# Minibinder substitutions against an Erysipelotrichales diguanylate cyclase

A surface of strands and loops that mixes hydrophobic side chains, charges and backbone groups poses a chemical problem: a binder must cover the nonpolar parts without leaving buried polar groups unpaired. Here an 81-residue minibinder faces such a site on a diguanylate cyclase from Erysipelotrichales, whose sequence may represent a single domain.

Target: MCLITLQDHSKFESDKEKNKQYMEKVMHKIQASLCNGLRIGDIVSRFSVNQFVVLLPTCNYENAVLAIDRVLRKVRYSLNSTNFTIEISMEEVTPKE

Starting binder: MEPEVKLTKKEIKELIKGFEKIIKEYNLSPLIENMHKWVIKLFKEALKTGEIEDGKYVFKGDPDKVYALGAAKPIVSYYLN

Predicted starting complex, target first:
Amino acid sequence: MCLITLQDHSKFESDKEKNKQYMEKVMHKIQASLCNGLRIGDIVSRFSVNQFVVLLPTCNYENAVLAIDRVLRKVRYSLNSTNFTIEISMEEVTPKE
Amino acid sequence: MEPEVKLTKKEIKELIKGFEKIIKEYNLSPLIENMHKWVIKLFKEALKTGEIEDGKYVFKGDPDKVYALGAAKPIVSYYLN
């Protein structure tokens, strides 16, 4: 399971409120990049105002990390002049014995 | 502009059971486990006080809650088929 979080590092809560419309635009860019760059059968689901859940059924952990990083590279470059970062949490979810 | 999710009572109960099964049967980090528990709580609250249109529970208003509830079917389907 991959959890993708768009974080706003602005110092003031009032700035974070103003940024919500911009954040929605960035979320749409992230979604488009994921849907265009991942394969049919991969799952992209919005999980919050700033999060996506991505499920990669045929990818091992290392390949999943590389795929997500590659797909999001352009969006990350567009954020370099901003207080926003894209954080990725990749977890290999395995059955208990 | 705001997201909206509609689910039957049966679908909500099945999703709660699915999330509970995932928590029980899979190795989840504390972050992911709390995420699943939070979604279960939202569904249980909706069964108590939720608005119904055409026999379905309607979720709107708080986009964080609506998005999380909308993700429940893909998550359950992926892990439990």

All structures and outcomes come from prediction, not from an assay. Each variant is built on, and compared with, the best design so far, called the reference. Substitutions are always in the binder.

## 1. L31I

L31I is predicted to be neutral, and the reference stays. The helix 2 leucine only grazes target L3 and S89, while isoleucine grazes just L3. So marginal a contact probably puts little demand on side-chain shape.

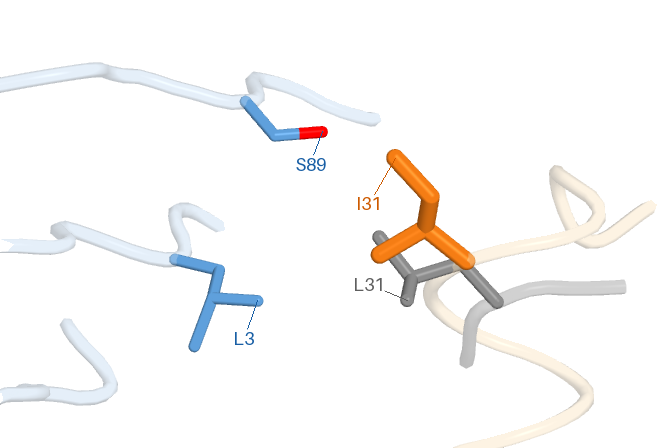
L31I near target L3 and S89, with the old side chain in gray, the new one in orange and target residues in blue. These views use one predicted model apiece and draw its polar contacts as dashes; the text counts only contacts that most of the models share.

## 2. E25P and Y67D

Together, E25P and Y67D are predicted to be strongly deleterious, leaving no reliable pose. In the reference, E25 in helix 1 shares a backbone hydrogen bond with target K96. Y67 in helix 3 hydrogen-bonds to target R46 and lies along R46 through V49. Proline lacks a backbone NH and aspartate lacks the ring, so either could be responsible.

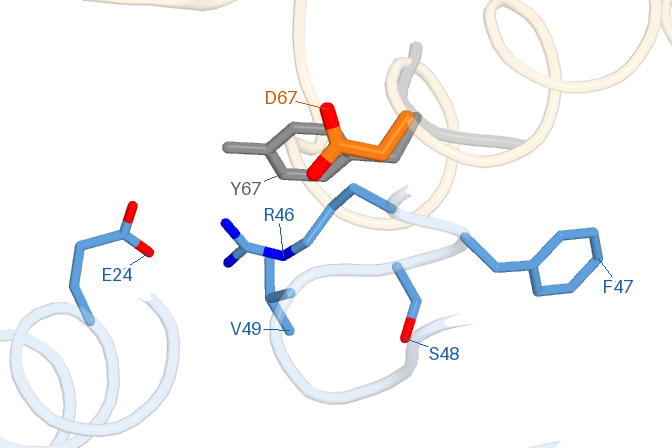
Y67D laid onto the earlier pose, with target E24 and R46 through V49.

## 3. Y67R

The prediction for Y67R is severely damaging. The model no longer places the binder with confidence. Arginine can hydrogen-bond, but it gives up the aromatic face and would bring positive charge near target R46. The ring's packing is a likely requirement here.

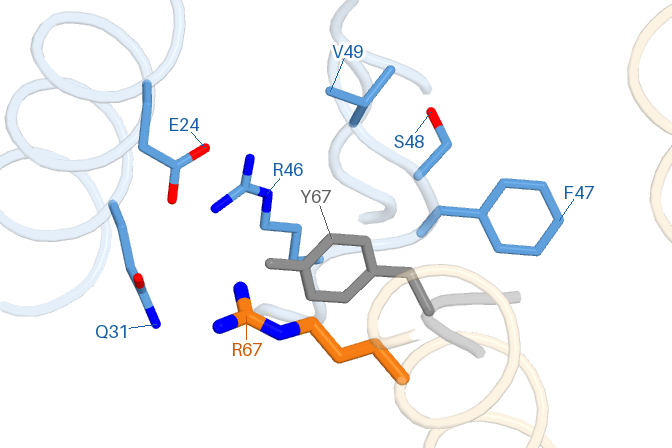
Y67R with target E24, Q31 and R46 through V49.

## 4. S29T and A68K

Combining S29T with A68K is predicted to be highly deleterious, with no dependable binding mode. The original loop serine hydrogen-bonds to target E91, while A68 in helix 3 rests on target F47 and pairs with its backbone. Threonine retains a hydroxyl, making the long lysine the likelier, though unproven, culprit.

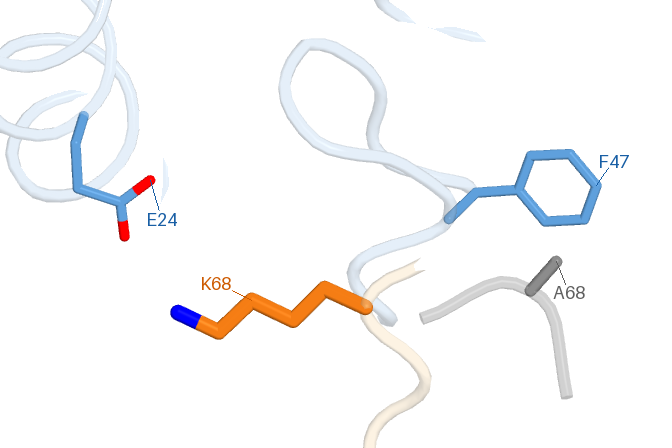
A68K superimposed on the earlier pose, beside target E24 and F47.

## 5. S29R

S29R is predicted to be tolerated, without displacing the reference. Serine's hydrogen bond to target E91 gives way to one from the binder backbone, and arginine lies against E91 and bonds to the backbone of target M90. Binder I32 and M35 also reach target L3. These extra contacts bring no clear advantage.

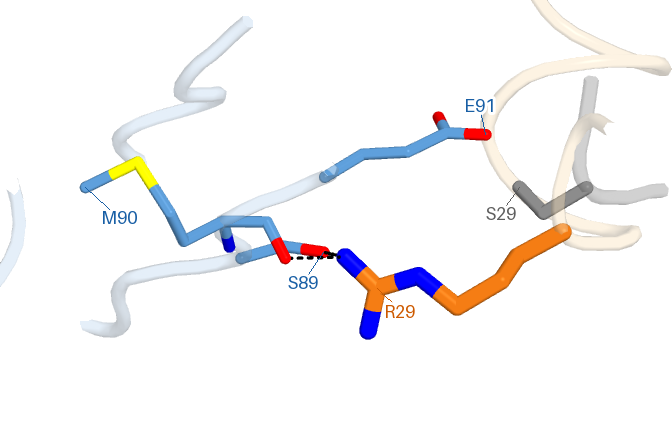
S29R alongside target S89, M90 and E91.

## 6. Y26K and N27H

The pair Y26K and N27H is predicted to be deleterious. In the loop after helix 1, tyrosine covers target V93, T94 and P95, whereas lysine reaches only V93. Histidine keeps the backbone pairing with target T94 and the contact with K96, but loses asparagine's side-chain hydrogen bonds to T94. Either loss could contribute.

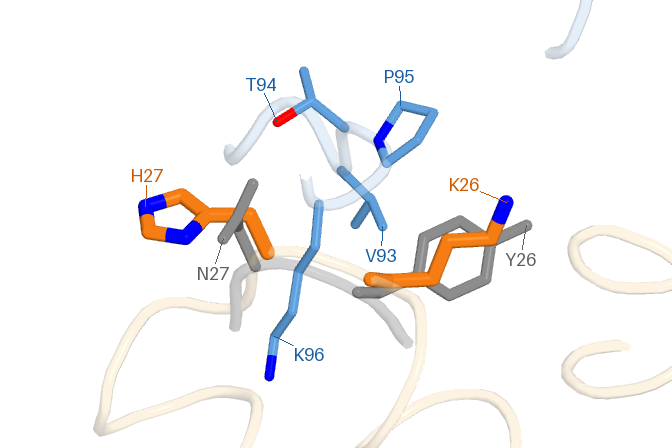
Y26K and N27H against target V93 through K96.

## 7. A71N

A71N is predicted to be very damaging. The helix 3 alanine lightly touches target S45, R46 and F47, and with asparagine no convincing pose emerges. The light contact may conceal a tight space, unsuited to a larger polar group.

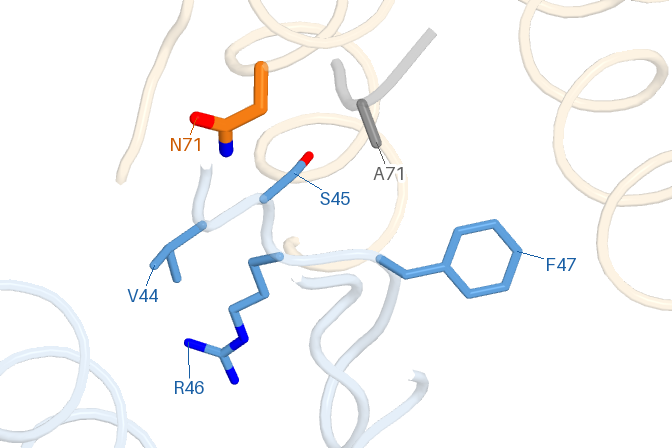
A71N facing target V44 through F47.

## 8. D64N

D64N is predicted to be beneficial and becomes the reference. Both side chains, early in helix 3, lie against target V49 and hydrogen-bond to its backbone. Elsewhere, binder Y78 gains a hydrogen bond to the backbone of target M1. A neutral amide may be cheaper to bury beside valine, but the local contacts do not explain the gain.

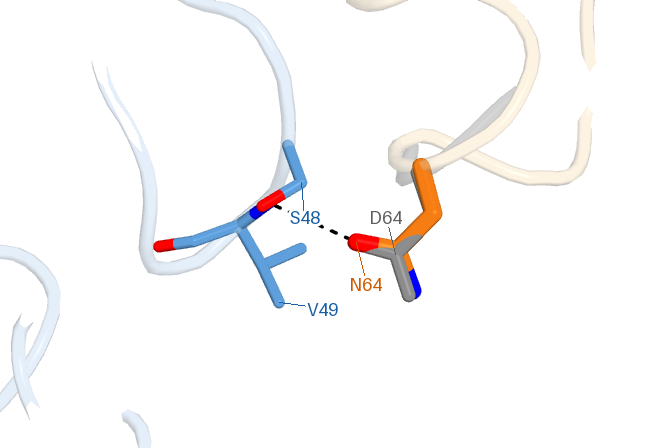
D64N next to target S48 and V49.

## 9. Y78S

With Y78S, the predicted effect is severely deleterious. The tyrosine, late in helix 3, covers target M1, L55, P57 and V93 and bonds to the M1 backbone. The serine variant has no trustworthy pose, probably because so small a residue leaves this hydrophobic patch uncovered.

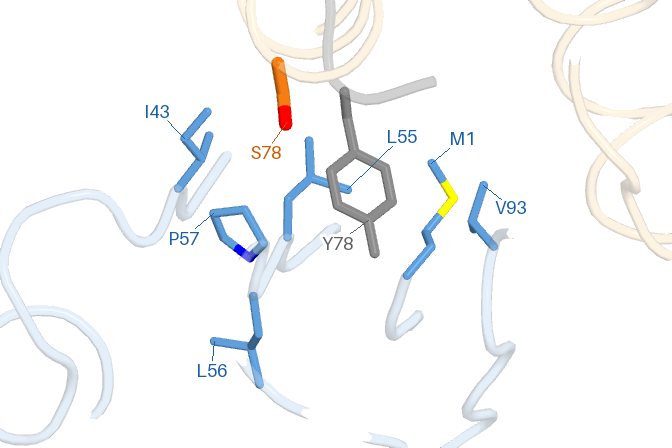
Y78S with target M1, I43, L55, L56, P57 and V93.

## 10. I75L

I75L is predicted to be damaging. The helix 3 isoleucine brushes target M1, F47, V53 and L55, while leucine settles against L55. Binder Y78 loses hold of target M1, although binder N27 gains hydrogen bonds to target T94. The different branching may disturb neighbouring packing.

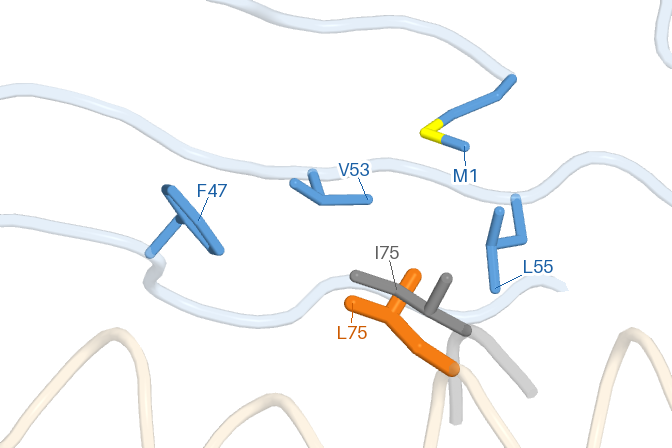
I75L among target M1, F47, V53 and L55.

## 11. A68D

On its own, A68D is predicted to be strongly deleterious. No reliable pose replaces the one in which alanine sits against target F47. A carboxylate is plausibly too large and too polar so close to the ring and the backbone pairing.

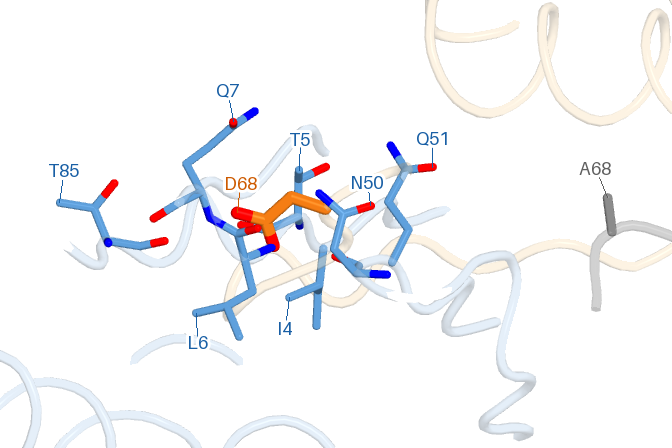
A68D laid onto the earlier pose, with target I4 through Q7, N50, Q51 and T85.

## 12. L28Y and Y79F

L28Y with Y79F is predicted to be highly damaging. Loop residue 28 trades a faint contact with target E91 for packing on V93. Residue 79 in helix 3 stays on target V93 without its hydroxyl, and binder Y78 loses its contacts with target M1. Crowding around V93 is possible, but the substitutions cannot be separated.

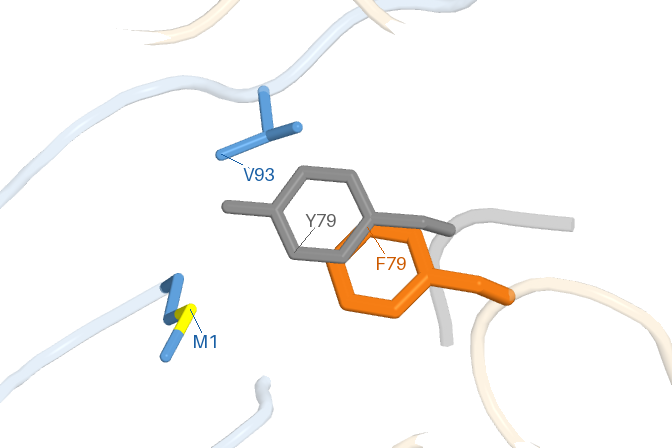
Y79F near target M1 and V93.

## 13. E2P and K56E

E2P and K56E are jointly predicted to be advantageous, and both carry forward. Neither loop position has a persistent target contact before or after. An effect on the binder's conformation or charge is conceivable, but the contacts offer no explanation.

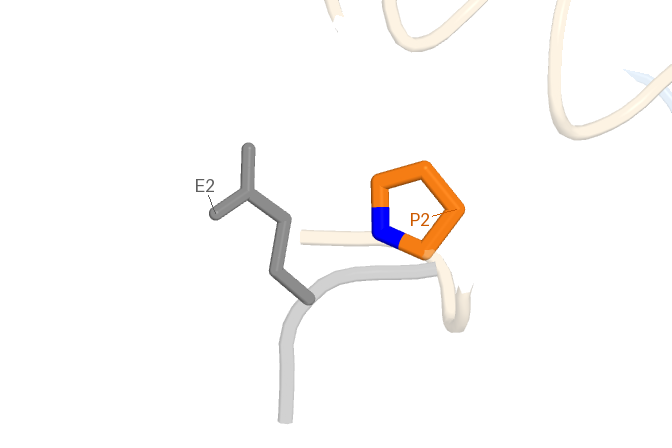
E2P, with the old binder laid onto the new pose and no target residue close enough to draw.

## 14. H36F and S77D

The combination of H36F and S77D is predicted to be beneficial and gives a new reference. In helix 2, phenylalanine packs against target M1, which histidine only grazed. Residue 77 in helix 3 has no lasting target contact either way. Binder K24 gains a backbone hydrogen bond to target K96, while binder M35 loses its packing on target M1 and Y78 its hydrogen bond there. An aromatic ring suits methionine, though H36F is not tested alone.

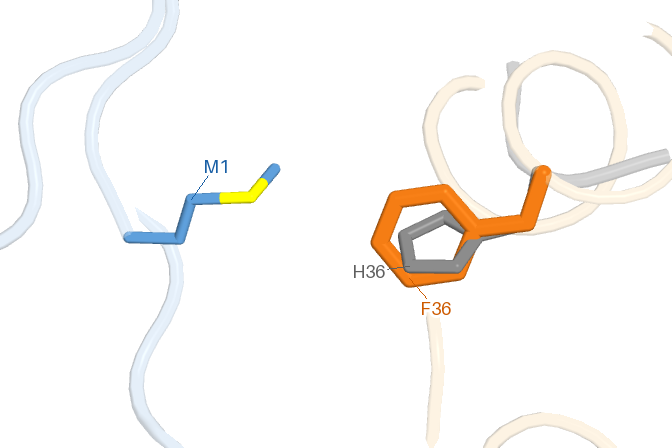
H36F beside target M1.

## 15. P2K and L42I

P2K plus L42I is predicted to be deleterious. Neither the loop position nor the helix 2 position steadily touches the target in either design. Binder I23 loses its backbone hydrogen bond to target K96, and binder N27 its packing on target T94, suggesting an indirect effect.

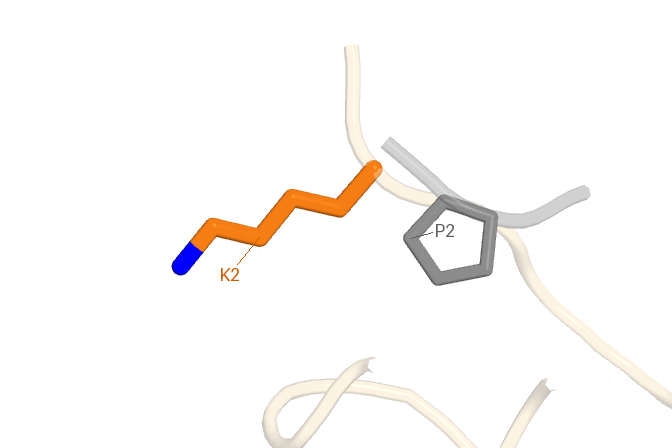
P2K, with the old binder overlaid on the new pose and no target residue within drawing range.

## 16. A68E

A68E is predicted to be severely damaging. Glutamate keeps alanine's packing and backbone pairing with target F47, but binder W38 and I75 come off that residue, and binder I23 loses its bond to target K96. Taken with the lysine and aspartate variants, this suggests little room for a larger, charged side chain.

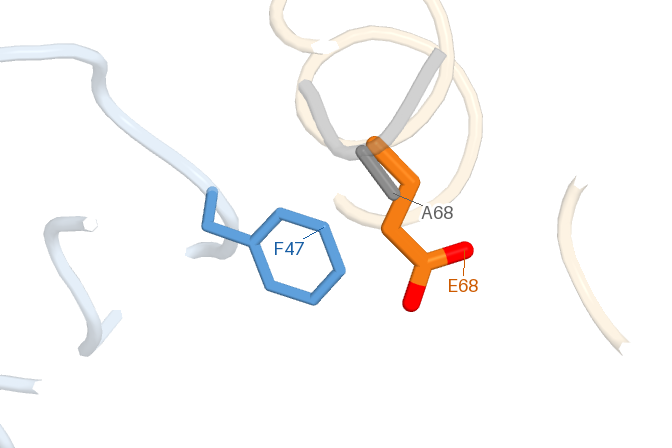
A68E against target F47.

## 17. K24W and M35F

Introducing K24W and M35F is predicted to be strongly deleterious. Residue 24 in helix 1 keeps its backbone hydrogen bond to target K96. In helix 2, methionine touches target L3 and F47, but phenylalanine touches only F47, which loses its packing with binder W38, V39 and A68. The rigid ring may displace these neighbours, although tryptophan could share the blame.

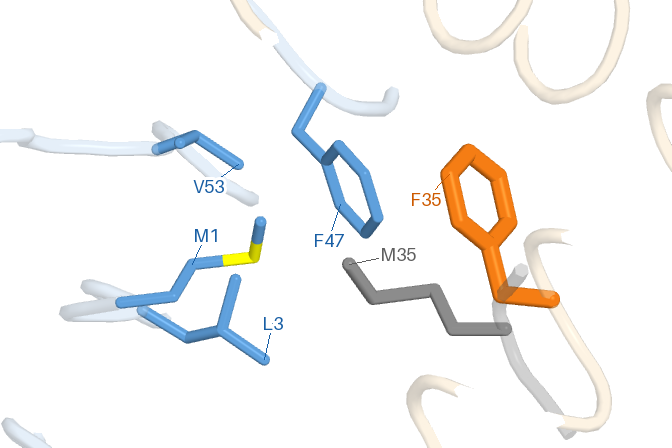
M35F with target M1, L3, F47 and V53.

## 18. N64D and Y78F

N64D with Y78F is predicted to be neutral, so the reference stands. Aspartate keeps asparagine's contacts with target V49. Phenylalanine stays on target L55 and P57, exchanging M1 and V93 for I43 and L56, while contacts shift around the binder loop after helix 1. The ring at 78 seems to matter more than its hydroxyl, though the two substitutions could offset each other.

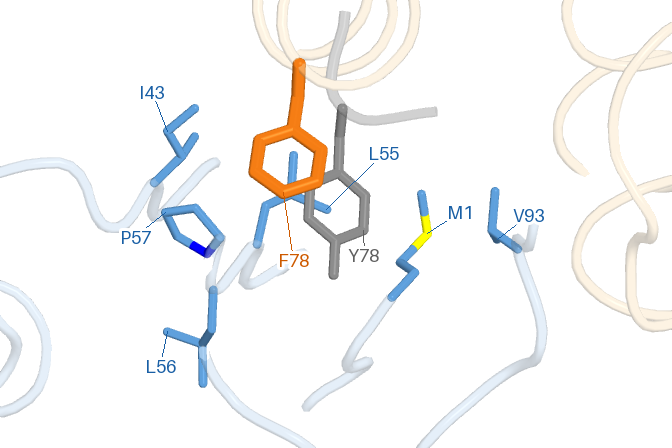
Y78F with target M1, I43, L55, L56, P57 and V93.

## The resulting design

The best design is variant 14, carrying E2P, H36F, K56E, D64N and S77D. It is predicted to be far better than the start, with a confidently modelled interface.

Final binder: MPPEVKLTKKEIKELIKGFEKIIKEYNLSPLIENMFKWVIKLFKEALKTGEIEDGEYVFKGDPNKVYALGAAKPIVDYYLN

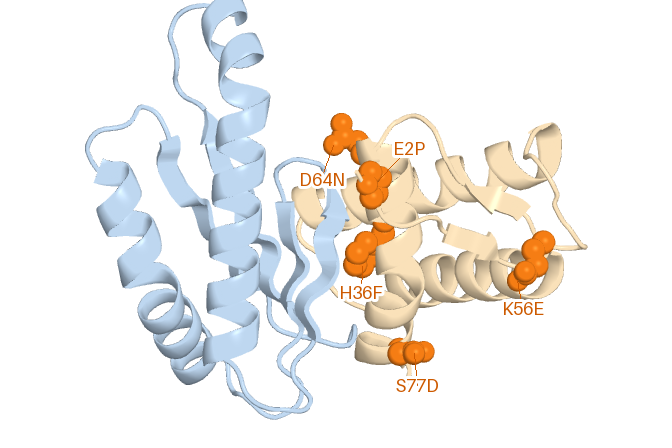
The final complex, with the target in pale blue, the binder in pale orange and side chains that differ from the start as orange spheres.

## What this target wants

The predictions favor close packing around target F47, supplied by binder M35, W38, V39, A68 and I75, with backbone pairing at 68. They favor alanine at 68 and 71, where the larger charged or polar residues tried are very damaging, and isoleucine over leucine at 75. Extra bulk at 35 is suspect.

Aromatic rings are favored at binder 67, along target R46 through V49, and at 78, over target L55 and P57. Arginine at 67 and serine at 78 are best avoided. Asparagine has a modest case over aspartate at 64, and phenylalanine at 36 is a plausible partner for target M1.

Along target V93 through K96, the predictions favor keeping binder Y26, N27 and the nearby backbone hydrogen bonds, and they disfavor combining L28Y with Y79F. Positions 29 and 31 tolerate S29R and L31I, while changes away from the interface can shift the prediction either way.